# Fitting a nanobody to a Clostridium HypC/HybG/HupF chaperone

How does a binder cover an exposed hydrophobic patch when charged and polar groups crowd its edge? That is the problem posed by this site on a HypC/HybG/HupF family hydrogenase formation chaperone from Clostridium.

Target sequence: MGITIPLKVIEIKGNEAVGEINGMRKNVRIDFIDSLEEGDYILINSGVALNKVSKKDALEIKEYMDSMSKL

Starting nanobody: QVQLVESGGGLVQAGGSLTLSCVASGRTSGISATGWFRQAPGKEREFVAAIFISSRFTNYADSVKGRFTISRDDAKNTVYLQMNSLKPEETAVYYCAASAPGPGGGDSPPELYWGQGTQVTVSS

The two are predicted to dock like this:
């Protein structure tokens, strides 16, 4: 029942990556993604990356999340 | 602890089909994703397909898209990999893996739990 959030990939180490959103860094598993490079955007859930997304889509999701936090 | 048992491997002719099964037991309520990997002799283990439990999102390696289908039967805690149009280069040991919380908990990334593997051999 986790929440899906977007991250920008900052660093890749084997089957894990460091992603960033709003200045906060998170460690995530990337085993279930065929290929990934630093600078890619991903959606994660419960600490596991689901898929790569475009920068545009990641920013749209981030804006939605940011607007909800103002409530 | 999560235990995974693969089955369904065997010998098949090129162009043929097989269905692999991965049955999960133990503390299965924490599993967030289950996937398949394969390892051919002398090569590194590679990702094949995954299914995410809550979202039902599926992801595939480019090499298998359109030919392989991953699915889940929630009642049986079983994930399936339907493999169609098999190629000789897909001969490998196929492993099931599940992502679930590790014993440390907290902010740590989840851990990956592995099955024993099942051999798939695709003859020319």
């Amino acid at each position: 029942m986790g929440i899906t959030i977007p991250l920008k990939v900052i660093e890749i180490k084997g089957n894990e990556a460091v992603g960033e959103i709003n200045g906060m860094r998170k460690n995530v598993r990337i085993d279930f993604i065929d290929s990934l490079e630093e600078g890619d955007y991903i959606l994660i859930n419960s600490g596991v990356a689901l898929n790569k997304v475009s920068k545009k889509d990641a920013l749209e999701i981030k804006e939605y999340m940011d607007s909800m936090s103002k409530l | 602890q999560v235990q995974l048992v693969e089955s369904g491997g065997g010998l098949v002719q090129a162009g043929g089909s097989l269905t692999l099964s991965c049955v999960a037991s133990g503390r299965t309520s924490g599993i967030s994703a289950t996937g398949w990997f394969r390892q051919a002799p002398g090569k590194e283990r590679e990702f094949v397909a995954a299914i995410f439990i809550s979202s039902r999102f599926t992801n595939y390696a480019d090499s298998v898209k359109g030919r392989f289908t991953i699915s889940r039967d929630d009642a049986k805690n079983t994930v399936y990999l339907q493999m169609n149009s098999l190629k000789p280069e897909e001969t490998a040991v196929y492993y099931c893996a599940a992502s679930a919380p590790g014993p440390g908990g907290g902010d740590s990334p989840p851990e990956l739990y592995w099955g024993q593997g099942t051999q798939v051999t695709v003859s020319s």

Residues are numbered sequentially along each chain, not by an antibody scheme. Every structure and change in binding described here is computed, not measured.

The target's patch consists of loop residue F32 and strand residues V48, A49 and L50, bordered by R29, D31 and D34. Initially, binder residues A33, F37, F47, A50, F52, S99 and L112 surround target F32. Each round applies one or more swaps to the best design so far.

## Round 1: F52T+L112Y

Q: What happens when CDR2 loses an aromatic ring and CDR3 gains one?

A: The pair is predicted to weaken binding greatly and is dropped. Binder F52 originally spans target F32, V48, A49 and L50, while binder L112 rests on target D31 and F32. Threonine probably covers too little of the patch, but the variant has no reliable pose to confirm this.

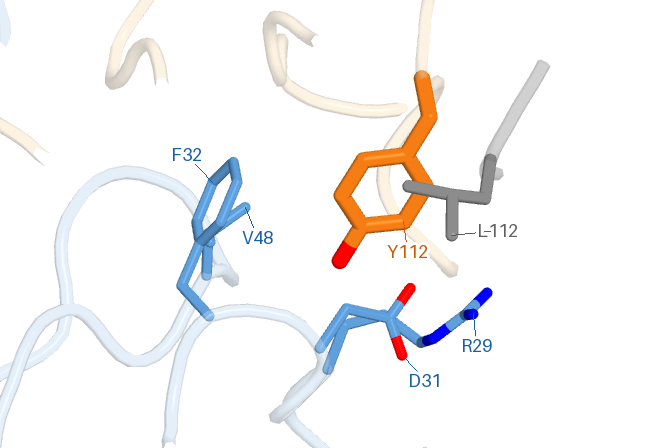
L112Y is shown with the old side chain in gray, the new one in orange and target R29, D31, F32 and V48 in blue. Here and below, any dashes link polar atoms that lie close in one sampled model; the description keeps to bonds found in a majority of the models.

## Round 2: A50Y+N59F+S99I+P110D

Q: How do three larger side chains and a new acid fare?

A: They are computed to be highly unfavorable, so the starting design stays. In it, binder A50 and S99 touch target F32, binder N59 hydrogen-bonds to that residue's backbone, and binder P110 meets target R29, G47 and V48. The new contacts are uncertain, but phenylalanine's side chain cannot make that hydrogen bond, and tyrosine may crowd the target ring.

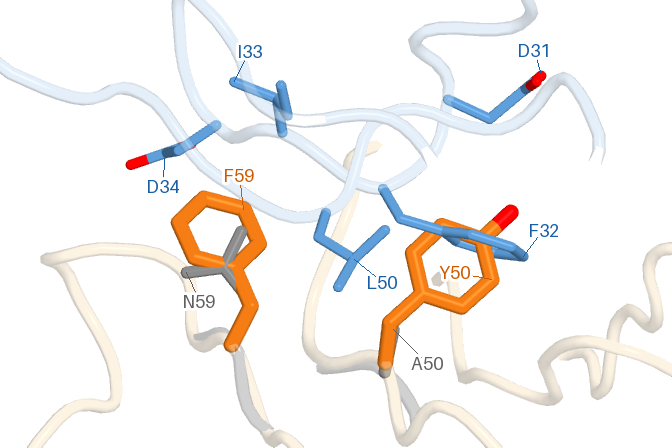
N59F and A50Y are laid onto the earlier pose beside target D31, F32, I33, D34 and L50.

## Round 3: F52L+A97M+S99L+P109Y

Q: What comes of a leucine in CDR2 with three bulkier CDR3 residues?

A: This set is predicted to diminish binding sharply and is discarded. Binder F52 gives up its ring, binder A97 and S99 grow beside target F32, and tyrosine replaces the proline lying against target N27. Without a dependable model of the complex, the cause remains open.

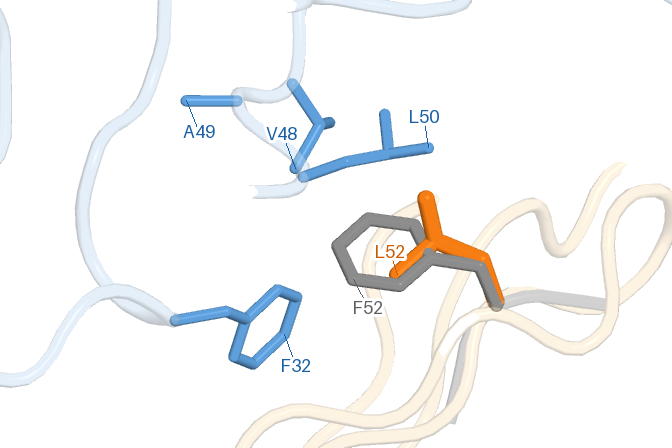
F52L is overlaid on the earlier pose with target F32, V48, A49 and L50.

## Round 4: A33Y+F52E+A97V+L112K

Q: Suppose two alanines grow and two hydrophobic residues become charged?

A: The result is predicted to be strongly deleterious and is not kept. All four original side chains lie by target F32, although binder A97 only grazes it. The variant cannot be placed with confidence. Burying charge against a nonpolar surface is one plausible cost, and crowding by tyrosine is another.

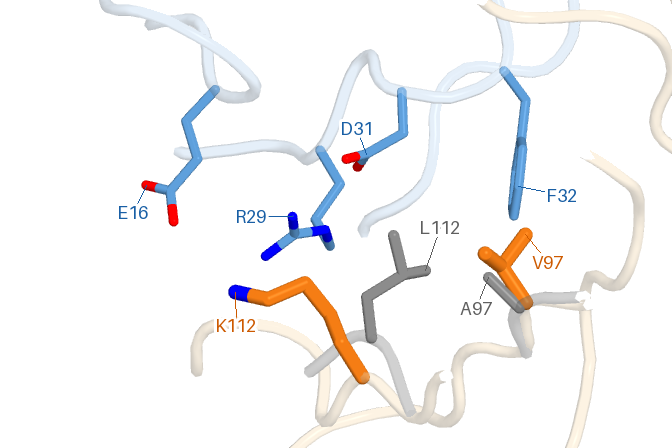
L112K and A97V are superimposed on the earlier pose near target E16, R29, D31 and F32.

## Round 5: G35N+A50T+F57L+L112V

Q: What if two small residues become polar while two hydrophobic ones shrink?

A: These swaps are predicted to weaken binding severely, and none carries forward. Beforehand, binder G35, A50 and L112 border target F32, and binder F57 covers target L50 and N51. No trustworthy pose emerges afterward, so crowding at the ring and poorer coverage of the strand are only possibilities.

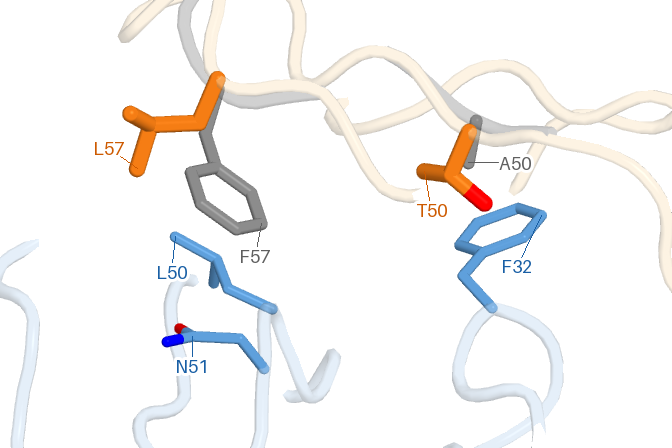
F57L and A50T are placed on the earlier pose with target F32, L50 and N51.

## Round 6: S32L+T34N+F57I+N59E

Q: How does the design respond to two swaps each in CDR1 and CDR2?

A: The combination is computed to be very unfavorable, leaving the start in place. Binder S32 originally just brushes target S46 and V48, as binder T34 does target F32. The CDR2 swaps remove a ring from the target strand and trade a hydrogen-bonding amide for an acid. Either could matter, but the new geometry is unresolved.

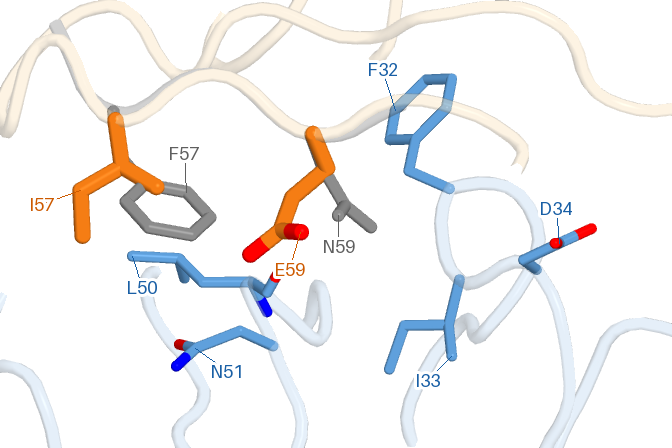
N59E and F57I are mapped onto the earlier pose beside target F32, I33, D34, L50 and N51.

## Round 7: F52L+P110I

Q: What is the effect of two branched hydrophobic replacements?

A: They are predicted to diminish binding and are set aside. Binder F52 and P110 both contact target V48 before the swaps, and their replacements cannot be located reliably. Leucine may cover the patch less fully than a flat ring, though this round cannot separate the two changes.

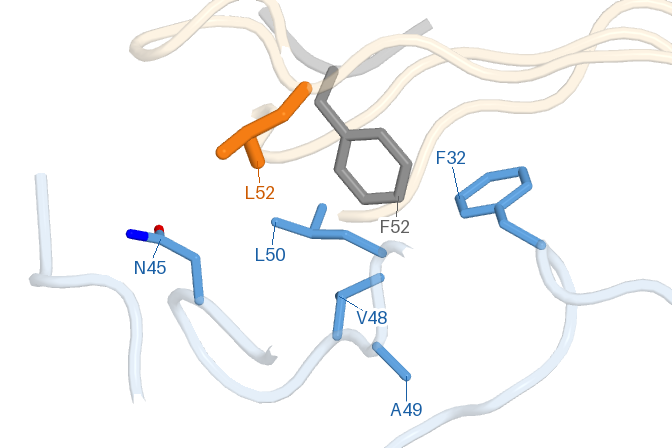
F52L appears with target F32, N45, V48, A49 and L50.

## Round 8: S99L

Q: What does this CDR3 leucine do alone?

A: It is predicted to be neutral, so serine stays. Leucine keeps the contact with target F32 and adds target V48. Elsewhere, binder N59 reaches target N51, binder F52 loses target A49, and binder P110 exchanges its packing against target R29 and G47 for a backbone hydrogen bond to R29. The gains and losses may cancel.

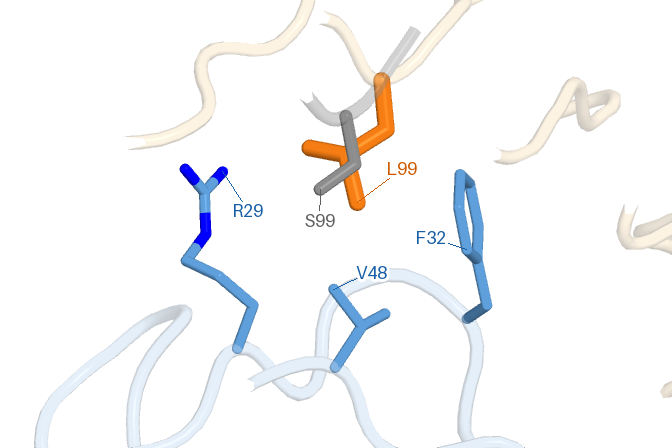
S99L is drawn beside target R29, F32 and V48.

## Round 9: S55V+P110I

Q: How does isoleucine at binder position 110 fare alongside a CDR2 valine?

A: The pair is predicted to boost binding and becomes the best design so far. Binder S55 only skims target L50, whereas V55 settles against target N45. Binder I110 retains target R29 but lacks proline's contacts with target G47 and V48. Neither swap is isolated, although the result suggests that F52L is the liability in round 7.

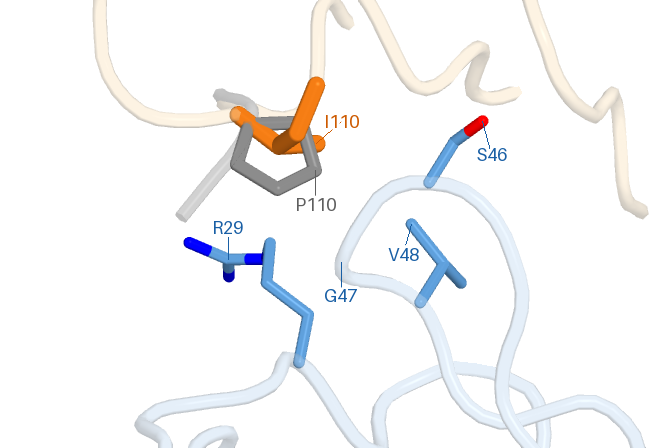
P110I is shown with target R29, S46, G47 and V48.

## Round 10: S32L+S99V+I110Y+L112W

Q: What follows from enlarging four side chains, two of them into aromatics?

A: The swaps are predicted to be highly deleterious and are rejected. Binder L32 reaches target V48, binder V99 keeps target F32, and binder W112 adds target F32 to leucine's contacts with target R29 and D31. However, binder Y110 meets target S46 instead of R29, and binder F52 loses target A49. These shifts do not clearly explain so large a penalty.

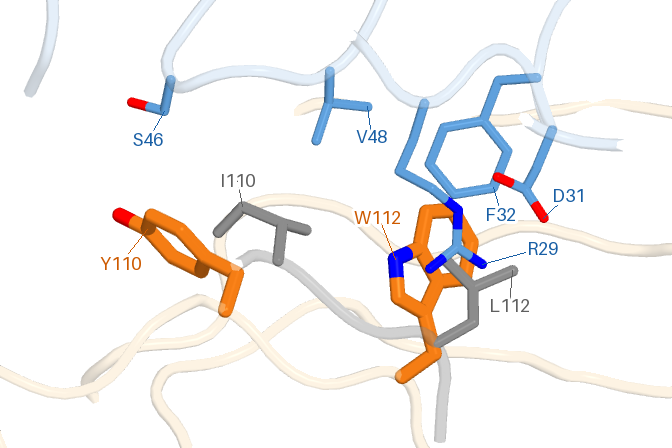
L112W and I110Y appear among target R29, D31, F32, S46 and V48.

## Round 11: F52L+S54R

Q: What happens when CDR2 takes both a leucine and an arginine?

A: This is predicted to weaken binding greatly, so the round 9 design stands. Binder S54 hardly reaches target N45 beforehand, and the variant has no convincing pose. Arginine may contribute, but every variant lacking binder F52 has lost ground, which suggests that its broad contact with the patch matters.

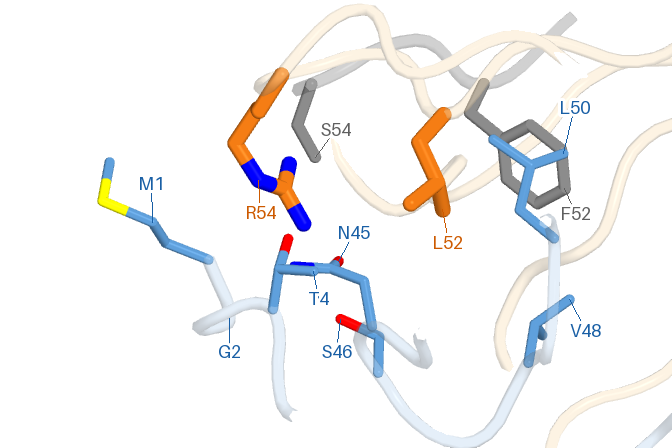
F52L and S54R are drawn with target M1, G2, T4, N45, S46, V48 and L50.

## Round 12: G30S+T34M+S99L+L112R

Q: How do two CDR1 swaps combine with a leucine and an arginine in CDR3?

A: Together they are predicted to strengthen binding, and all four carry forward. Where binder L112 simply rests against target R29 and D31, R112 forms a salt bridge with target D31 and a hydrogen bond to target N15, despite the nearby positive charge of target R29. Binder L99 extends serine's contact with target F32 to D31 and V48.

Binder position 30 still makes no steady contact, and binder M34 now grazes target F32. Elsewhere, binder A97 gains target F32, binder I110 gains a backbone hydrogen bond to target R29, and binder F47 loses target I33. The salt bridge is an appealing explanation, since S99L alone is predicted to be neutral, but no variant isolates it.

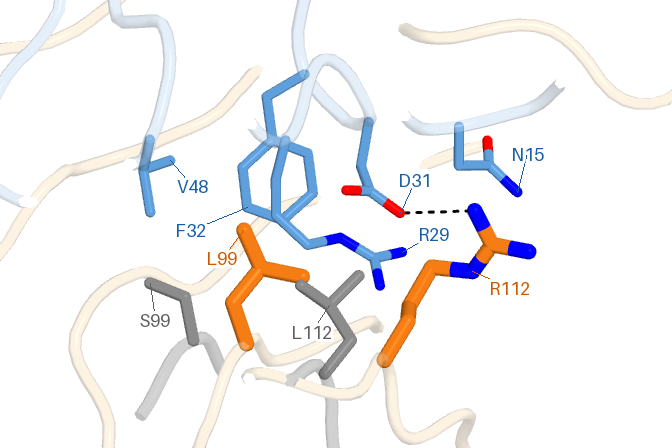
L112R and S99L are shown beside target N15, R29, D31, F32 and V48.

## Round 13: S32A

Q: Does removing this CDR1 hydroxyl matter?

A: The swap is predicted to be neutral and is not adopted. Serine and alanine both make only glancing contact with target V48, so the hydroxyl seems to contribute little.

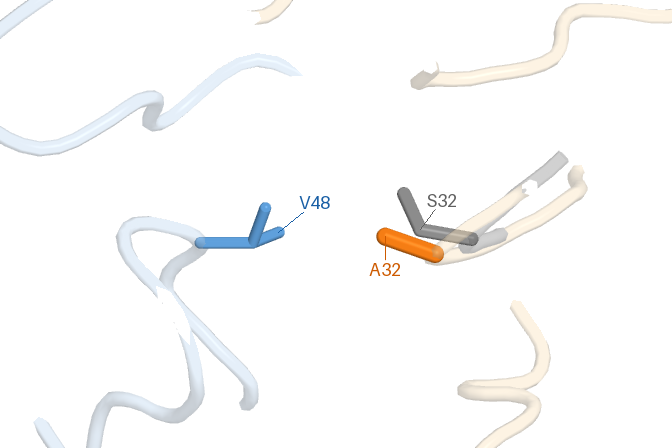
S32A appears next to target V48.

## Round 14: L99M

Q: How does flexible methionine compare with branched leucine?

A: Predicted binding is essentially unchanged, and leucine stays. Both side chains contact target D31, F32 and V48, which may explain the tie. Nearby, binder V55 trades target L50 for G2, binder A97 loses target F32, and binder I110 loses its backbone hydrogen bond to target R29, with little net effect.

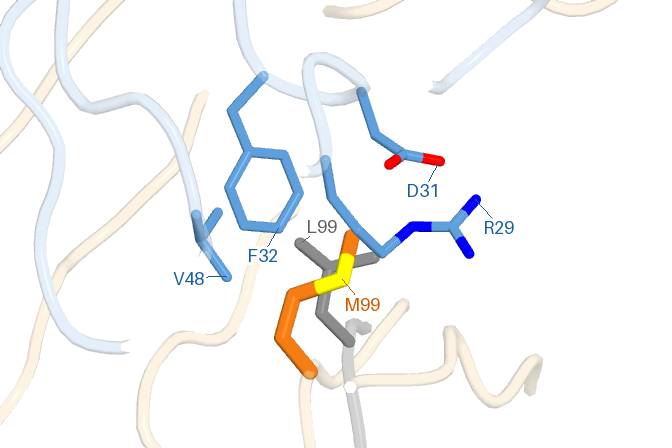
L99M is drawn with target R29, D31, F32 and V48.

## Round 15: S32L

Q: What does leucine at binder position 32 do by itself?

A: It is predicted to be beneficial and is kept. Leucine lies against target V48, which serine and alanine scarcely reach, so nonpolar length probably helps. Binder I110 also gains target G47, while binder R112 loses its packing against target D31 but keeps the salt bridge. The losses in rounds 6 and 10 therefore likely reflect the accompanying swaps or the different surroundings.

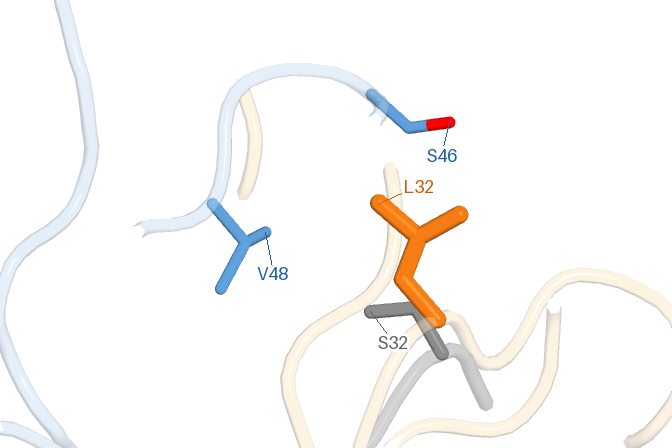
S32L is shown near target S46 and V48.

## Round 16: G35S

Q: What results from giving this CDR1 glycine a small side chain?

A: The swap is computed to be strongly unfavorable, so glycine remains. Serine presses on target F32, which glycine only brushes. Although binder L99 gains target R29, binder L32, F47 and N59 lose their packing against target V48, D34 and N51, respectively. Glycine probably leaves room for the target ring, a reading that also fits G35N in round 5.

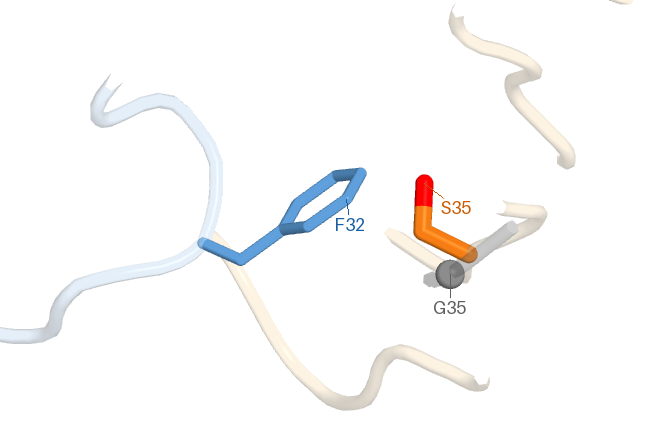
G35S appears beside target F32.

## The resulting design: G30S+S32L+T34M+S55V+S99L+P110I+L112R

The overall best is the round 15 design, which includes the swaps from rounds 9 and 12. It is predicted to bind far more strongly than the start, and its interface is modelled with confidence.

Final sequence: QVQLVESGGGLVQAGGSLTLSCVASGRTSSILAMGWFRQAPGKEREFVAAIFISVRFTNYADSVKGRFTISRDDAKNTVYLQMNSLKPEETAVYYCAALAPGPGGGDSPIERYWGQGTQVTVSS

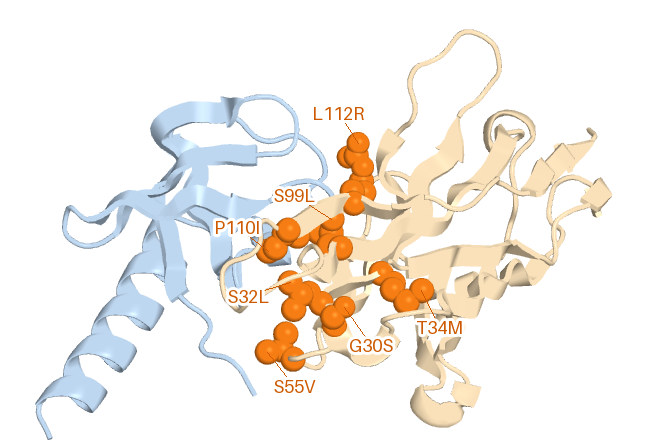
The whole final complex shows the target in pale blue and the binder in pale orange, with side chains that differ from the start as orange spheres.

## What this target wants from a binder

The predictions favor a roomy, nonpolar pocket for target F32. Binder F37, F47, F52 and L99 supply the walls, while A33, G35, A50 and A97 stay small. Methionine serves about as well as leucine at position 99.

Along the target's strand surface, they favor hydrophobic cover: binder L32 on target V48, binder V55 on target N45 and L50, and binder F57 on target L50 and N51. Only the benefit of L32 is shown by a single swap.

At the rim, they favor matched polar partners. Binder N59 hydrogen-bonds to the backbone of target F32 and L50, binder I110 makes a backbone hydrogen bond to target R29, and binder R112 pairs with target D31 and N15.

The clearest thing to avoid is a side chain at binder position 35, where even serine is predicted to be costly. On evidence from combined swaps alone, the predictions also discourage replacing binder F52, F57 or N59, enlarging the pocket's alanines, and putting bulky aromatics at positions 110 and 112.